# Binder replacements against Buchnera pyridoxal phosphate homeostasis protein

The target was pyridoxal phosphate homeostasis protein from Buchnera aphidicola subsp. Acyrthosiphon pisum.

Target sequence: MKKITIIAVSKNRNINNIEEAIRSGINNFGENYLQESLIKIENLKKYKNITWHFIGKIQSNKTKKIAQNFSWCQTVDREKIAVLLNKFRPKNLPPINVLIQINNLKELQNNRYIDQYQELAQLILSMPNLNLRGIMAVPSIKTNVIENNLQYEKIKTIFNRFKRQYSSVDTLSLGTSVDIKESLLATSNMVRIGRNIFNI

Starting minibinder sequence: MSSTIAAILLIIKLLPKLEKQVPEGGVIDKEQKVTDKNGTKATILRMERGKDTFTVKFKDSDGNEIEITQQIISDEQRKNDIPYQSKEEQ

This is the structural model for those sequences.
């Protein structure tokens, strides 16, 4: 049994497209670009059960509006971003749910990179306006099957380590329509689906 | 497109119809085979409707069992002609 949360990737989708998805029962949306997402969030405020995930690359000067408008940020990859999100998260909102984005999958055999992600996790745990929920990854597709499978095994290993070490960690955001099978085998419980979910 | 993602998308497309089959608080624990016009197949194993959630447990054509829980949108929210309002009045 694989229990999954589906994130509809709504970049470049208009309000009507998103409203059709809401009517189908989708209530988790992932946005890559801050400017368009702010317009969507404002126009869709009448829907009280929408959960907005920021899934794009984070520029430091955009962290304030991310912290003010999103329930999840899946792309925390460095200390500066965590510090700024914590600084700008309004205290009258719940802590923002954060996922550590695992980069450098090719280099994960080096324990030093694993230690760096563990140090980031510890920093996040010390921050009262952040809630560490787990990790996110975007593996590149490899033609070599062994090399491709190794990426997912490394991701699974890191997630299992985080789950053992941190009681708040319950989320692995991994997989799109292209690699959903590999991602579910790697114990993903959150998938990001774009075009296919908006063409149903 | 993998059989798994195709089955997930088929179930999502059917959610409005499936939700109507299950009364609030109800459970249907019976296999139901569904197919779309493109030949995608899934087997619904169980449906459960709460007050504000709908859960579907299903199998893709490879036998993988998947469970999705989604929020039910009220009739007022679906119309979009009666905006949801807080009881506290902002």
């Amino acid at each position: 049994m694989k229990k999954i949360t589906i994130i509809a990737v709504s970049k470049n989708r208009n309000i009507n497209n998103i409203e059709e998805a809401i009517r189908s029962g989708i209530n988790n949306f992932g946005e890559n670009y801050l400017q368009e997402s702010l317009i969507k969030i404002e126009n869709l405020k009448k829907y009280k059960n929408i959960t907005w995930h920021f899934i794009g690359k984070i520029q430091s000067n955009k962290t304030k509006k991310i912290a003010q408008n999103f329930s999840w940020c899946q792309t925390v990859d460095r200390e500066k971003i965590a510090v700024l999100l914590n600084k700008f998260r309004p205290k009258n909102l719940p802590p923002i749910n954060v996922l550590i984005q695992i980069n450098n999958l090719k280099e994960l055999q080096n324990n030093r990179y694993i230690d760096q992600y563990q140090e980031l996790a510890q920093l996040i745990l010390s921050m009262p306006n952040l809630n560490l929920r787990g990790i996110m990854a975007v593996p590149s597709i490899k033609t070599n099957v062994i090399e491709n499978n190794l990426q997912y095994e490394k991701i699974k290993t890191i997630f299992n380590r985080f789950k053992r070490q941190y009681s708040s960690v319950d989320t692995l955001s991994l997989g799109t329509s292209v690699d959903i099978k590999e991602s579910l085998l790697a114990t993903s419980n959150m998938v990001r689906i774009g075009r296919n979910i908006f063409n149903i | 497109m993998s059989s798994t993602i195709a089955a997930i998308l088929l179930i999502i497309k059917l959610l409005p119809k499936l939700e109507k089959q299950v009364p609030e608080g109800g459970v249907i624990d019976k296999e139901q085979k569904v197919t779309d016009k493109n030949g995608t197949k899934a087997t619904i194993l169980r449906m459960e409707r709460g007050k504000d959630t709908f859960t579907v447990k299903f199998k893709d054509s490879d036998g993988n069992e998947i469970e999705i829980t989604q929020q039910i949108i009220s009739d007022e929210q679906r119309k979009n002609d009666i905006p949801y309002q807080s009881k506290e009045e902002q």

All structures and binding outcomes described here were predicted computationally rather than measured.

## The binder's fifth strand

The first candidate, S3K+E65T+E67V+Q70P, scored below the starting sequence, which remained the working design. Binder Ser3 had hydrogen-bonded to target Lys181, and Gln70 had rested against target Gly25. In the fifth strand, binder Glu65 and Glu67 had paired with the backbone of target Lys2 and Lys3's neighbour Ile4, with Glu67 also forming a salt bridge to target Lys3. The candidate could not be placed reliably, so its contacts were unknown. Proline lacks a backbone NH and may have disturbed the strand, but no replacement was tested alone.

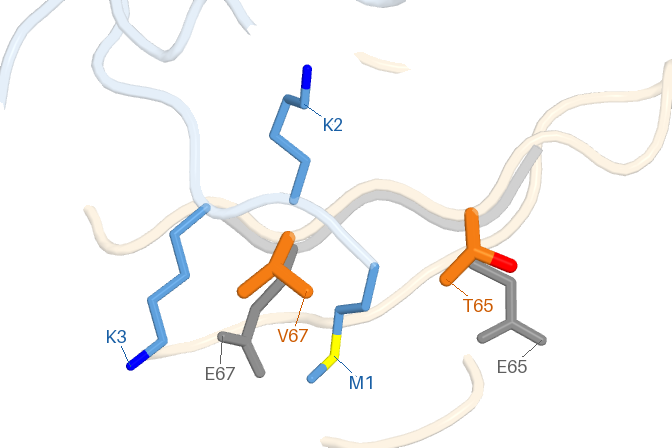
E67V and E65T beside target Met1, Lys2 and Lys3, with old side chains in gray, new ones in orange and target residues in blue. Each close-up shows one of several predicted models, with close polar atoms joined by dashes; some don't hold up in repeat predictions, and the text doesn't count them.

With K57E+Q70M, predicted affinity rose sharply, and this became the working design. Whereas binder Gln70 had met only target Gly25, Met70 also reached target Ile6 and Ile26, plausible partners for a flexible, nonpolar side chain. Next to it, binder Gln71 gained a backbone hydrogen bond with target Gly25. In the fourth strand, binder Glu57 lay against target Met1 as lysine had, although its charge may have better suited the target's lysine-rich N terminus. The two contributions could not be separated.

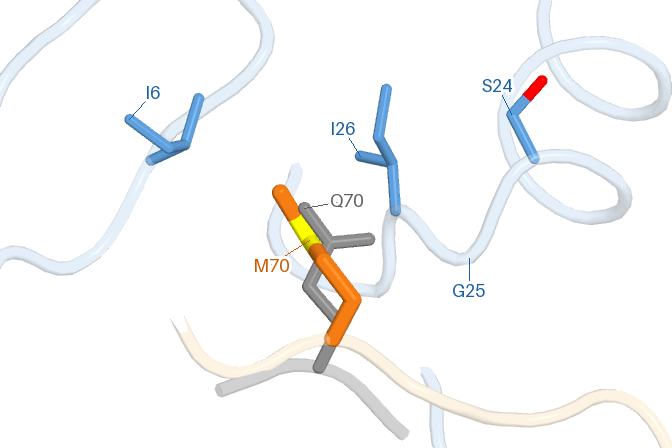
Q70M with target Ile6, Ser24, Gly25 and Ile26.

Q71N+K87E strengthened the modelled interaction and was carried forward. The shorter binder Asn71 kept the backbone bond to target Gly25 and hydrogen-bonded to the backbone of target Asn49, which glutamine had simply leaned on. Binder Thr69 also gained a backbone hydrogen bond to target Asn27. Binder loop position 87 had no lasting contact in either form, making a better-placed amide at 71 the likelier, though unproven, explanation.

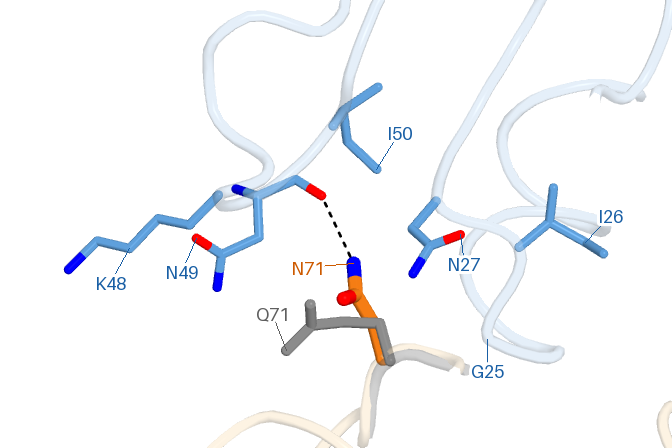
Q71N among target Gly25, Ile26, Asn27, Lys48, Asn49 and Ile50.

## Around target Ser24 and Gly25

L15K+S86P left predicted affinity about the same and was not kept. In the binder's first helix, Leu15 had grazed target Ser24, and Lys15 grazed both Ser24 and Gly25. Binder loop residue Pro86 came only marginally into contact with target Asn43. Gains elsewhere, including binder Ile12 against target Ile197, accompanied the loss of contact between binder Met70 and target Ile6.

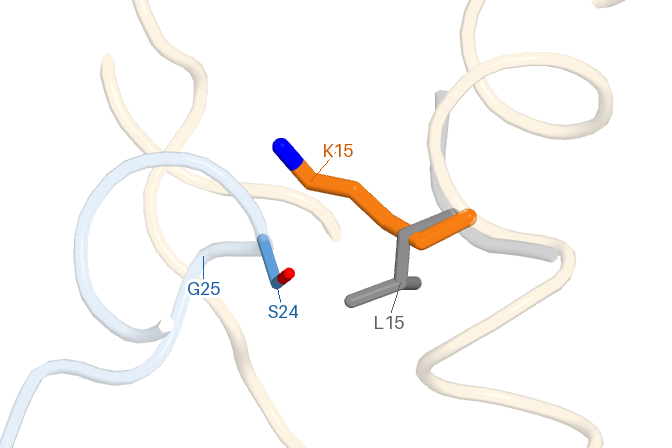
L15K near target Ser24 and Gly25.

The candidate K17E+R46T+M70R+N71K scored far below the working design and was discarded. Binder Arg70 retained target Gly25 but lost Ile6 and Ile26. Binder Lys71 made backbone hydrogen bonds to target Asn27 and Asn49 but no longer paired with Gly25. Binder Ile68 also left target Ile6, and binder Ser3 lost its bond to target Lys181. Since binder positions 17 and 46 stayed off the interface, the adjacent positive charges on the strand were the more plausible cause.

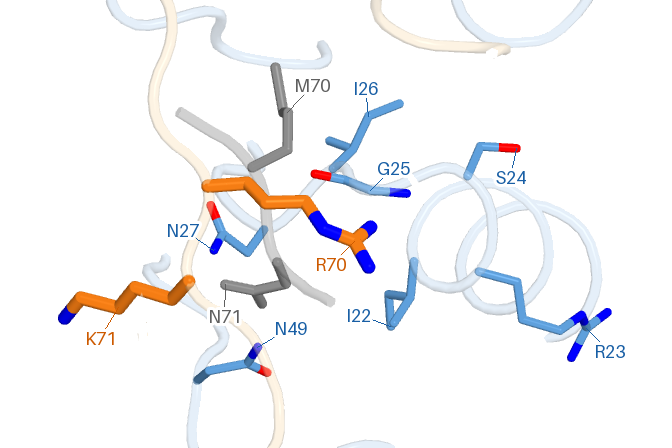
N71K and M70R with target Ile22 through Asn27 and Asn49.

For L15K+K20R, the modelled interaction was essentially unchanged, and the working design stood. Binder Lys15 settled against target Gly25, where leucine had only skimmed Ser24, while position 20 on the same helix remained unengaged. Binder Asn71 gained a hydrogen bond to target Asn27, but binder Met70 lost target Ile6 and binder Asp81 approached the like-charged target Glu19. These changes may have offset one another.

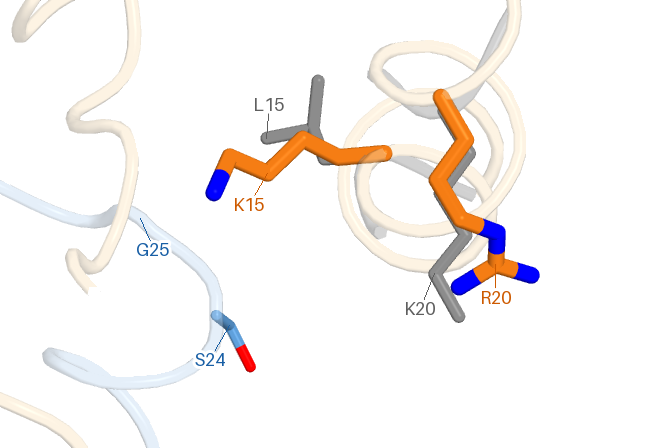
L15K and K20R with target Ser24 and Gly25.

After E19Q+Q32E+M70Q+Y84F, predicted affinity fell, and the replacements were dropped. Binder Gln70 kept target Gly25 but gave up methionine's contacts with Ile6 and Ile26. The other replaced positions had no persistent contact before or after. Lost nonpolar packing was therefore a reasonable explanation, apparently uncompensated by a new salt bridge from binder Asp81 to target Lys46.

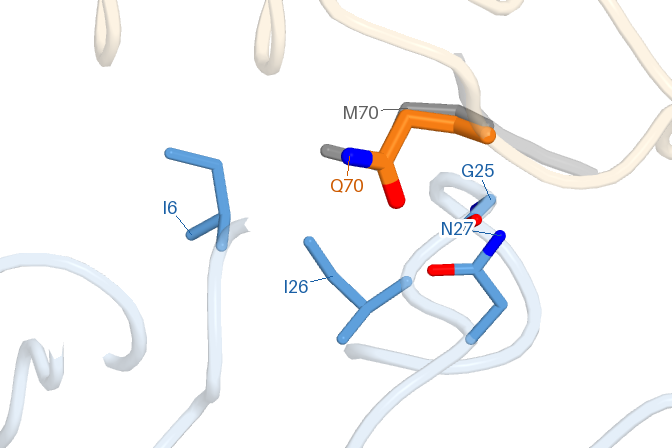
M70Q beside target Ile6, Gly25, Ile26 and Asn27.

L15K+I72F+Y84F+S86P scored above the working design and took its place. Binder Lys15 now hydrogen-bonded to the backbone of target Ser24, and binder Ile73 gained contact with target Gly25. In the binder's loops, Phe84 just brushed target Lys48, while Phe72 and Pro86 found no stable partner. Binder Ile12 and Met70 lost target Ile26 and Ile6, respectively. Lysine can readily donate to a backbone carbonyl, but earlier candidates containing L15K had been neutral, so the contacts did not single out a cause.

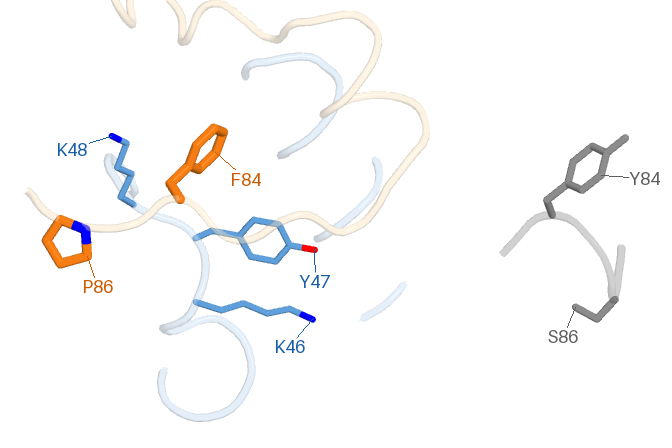
Y84F and S86P near target Lys46, Tyr47 and Lys48, with the old binder laid onto the new pose.

## The target's N terminus

E67W+F84Y made little difference to predicted affinity and was not adopted. Binder Trp67 lay against target Lys2 and Lys3 rather than Met1 and Lys3, keeping the backbone bond to Ile4. Both it and binder Glu65 lost their pairing with target Lys2. Meanwhile, binder Tyr84 met target Ile15 and Asn43 and made a backbone hydrogen bond to target Glu19, possibly compensating for the shortened pairing.

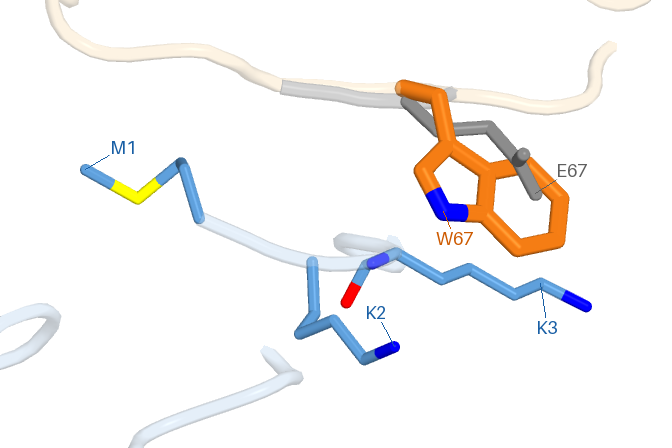
E67W with target Met1, Lys2 and Lys3.

The pair E65W+I68F scored about level with the working design, which was retained. Binder Trp65 preserved glutamate's contact with target Met1 and backbone bond to Lys2, and binder Phe68 sat on target Ile6 as isoleucine had. Binder Ile66 gained target Leu184, while binder Thr69 lost its bond to target Asn27. Larger side chains seemed tolerable here with the pairing and nonpolar contact intact.

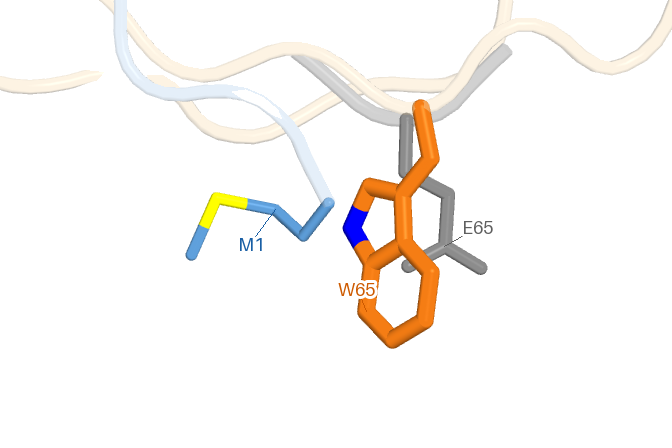
E65W beside target Met1.

## The binder's helices, sheet and loops

With K15A+E19Q+K20R+M70Q, the modelled interaction held steady, and nothing was carried forward. Binder Ala15 could not make lysine's hydrogen bond to target Ser24, and binder positions 19 and 20 remained uninvolved. Binder Gln70 touched target Gly25, by then also methionine's only partner. This may explain why M70Q was tolerated here but had accompanied a decline earlier, although renewed contact between binder Ile12 and target Ile26 could also have helped.

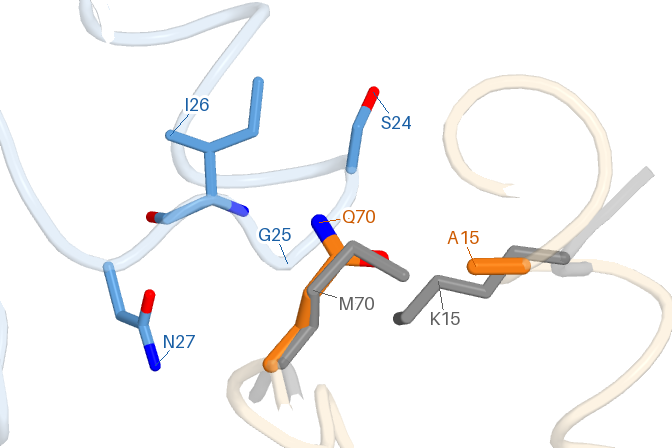
M70Q and K15A with target Ser24, Gly25, Ile26 and Asn27.

K17R+Q32L produced no appreciable change in predicted affinity and was set aside. Binder positions 17, in the first helix, and 32, in the second strand, made no sustained target contact with either old or new side chains.

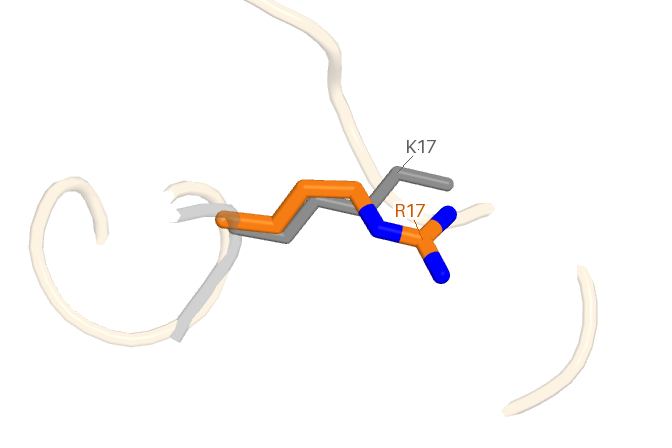
K17R, with no target residue close enough to be drawn.

Under T35N+E57R+E67V+M70D, the modelled interaction became much weaker, and the working design stayed. Binder Glu57 and Glu67 had lain against the target's N terminus, Met70 had met target Gly25, and Thr35 had been outside the interface. No dependable arrangement emerged for the candidate, so new contacts could not explain the result. Arginine near the target's lysines, or aspartate near its backbone carbonyls, may have been unfavorable.

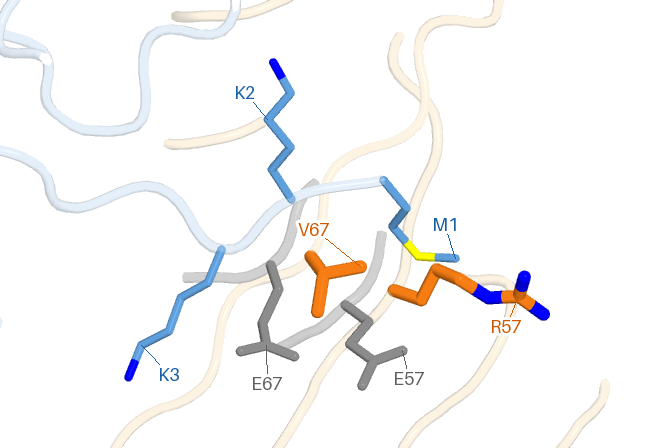
E67V and E57R with target Met1, Lys2 and Lys3.

S3E+M70Y+Q77D+P83Q lowered predicted affinity steeply and was not kept. Binder Glu3 lost serine's hydrogen bond to target Lys181 and formed no salt bridge despite its complementary charge. Binder Tyr70 scarcely reached target Gly25, and Asp77, in the second helix, lost a glancing contact with target Arg23. Binder loop residue Gln83 bonded to the backbone of target Asn69, whereas proline had skimmed Lys46. The binder shifted, releasing target Ile200 and the bond to target Ser24, which suggested that its first helix was less well seated.

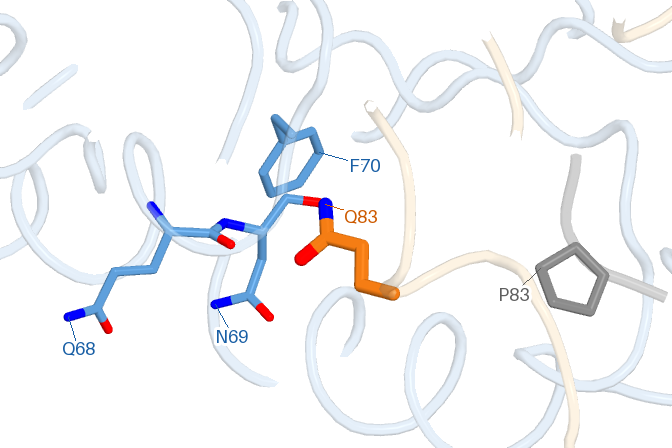
P83Q near target Gln68, Asn69 and Phe70, with the old binder laid onto the new pose.

## The interface as a whole

The best design carried L15K+K57E+Q70M+Q71N+I72F+Y84F+S86P+K87E. It scored far above the start, and its interface was predicted with confidence.

Final sequence: MSSTIAAILLIIKLKPKLEKQVPEGGVIDKEQKVTDKNGTKATILRMERGKDTFTVEFKDSDGNEIEITMNFISDEQRKNDIPFQPEEEQ

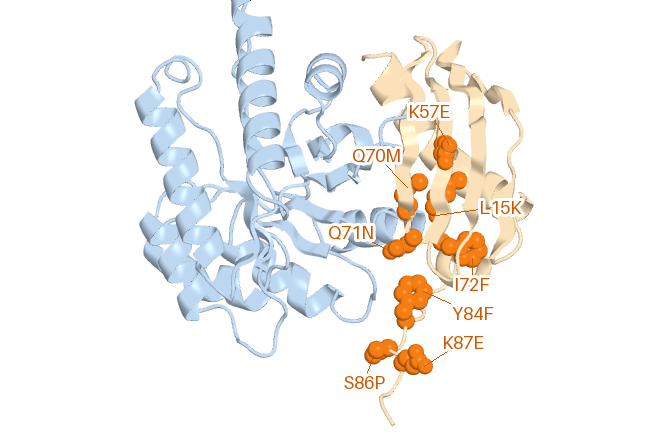
The final complex, with the target in pale blue, the binder in pale orange and side chains that differ from the start as orange spheres.

The predictions favored a binder strand whose backbone paired with target Lys2 and Ile4 through positions 65 and 67, with nonpolar side chains at 66 and 68 covering target Ile4 and Ile6. Alongside it, binder Ile5, Ile8, Leu9 and Ile12 presented an aliphatic helix face to target Ile6, Ile180, Ile193, Ile197 and Ile200, while binder Ser3 and Asp62 engaged target Lys181. Improved candidates brought glutamate to binder position 57, flexible methionine to 70, a short amide to 71 and lysine to 15, always with other replacements. The preferences at 15 and 70 depended on context.

The predictions disfavored combinations placing proline, tyrosine or a charge at binder position 70, valine at 67, lysine at 71, arginine at 57, or a long charged residue at 3. Overall, they favored keeping the strand paired and the helix's nonpolar face seated on the target's isoleucines.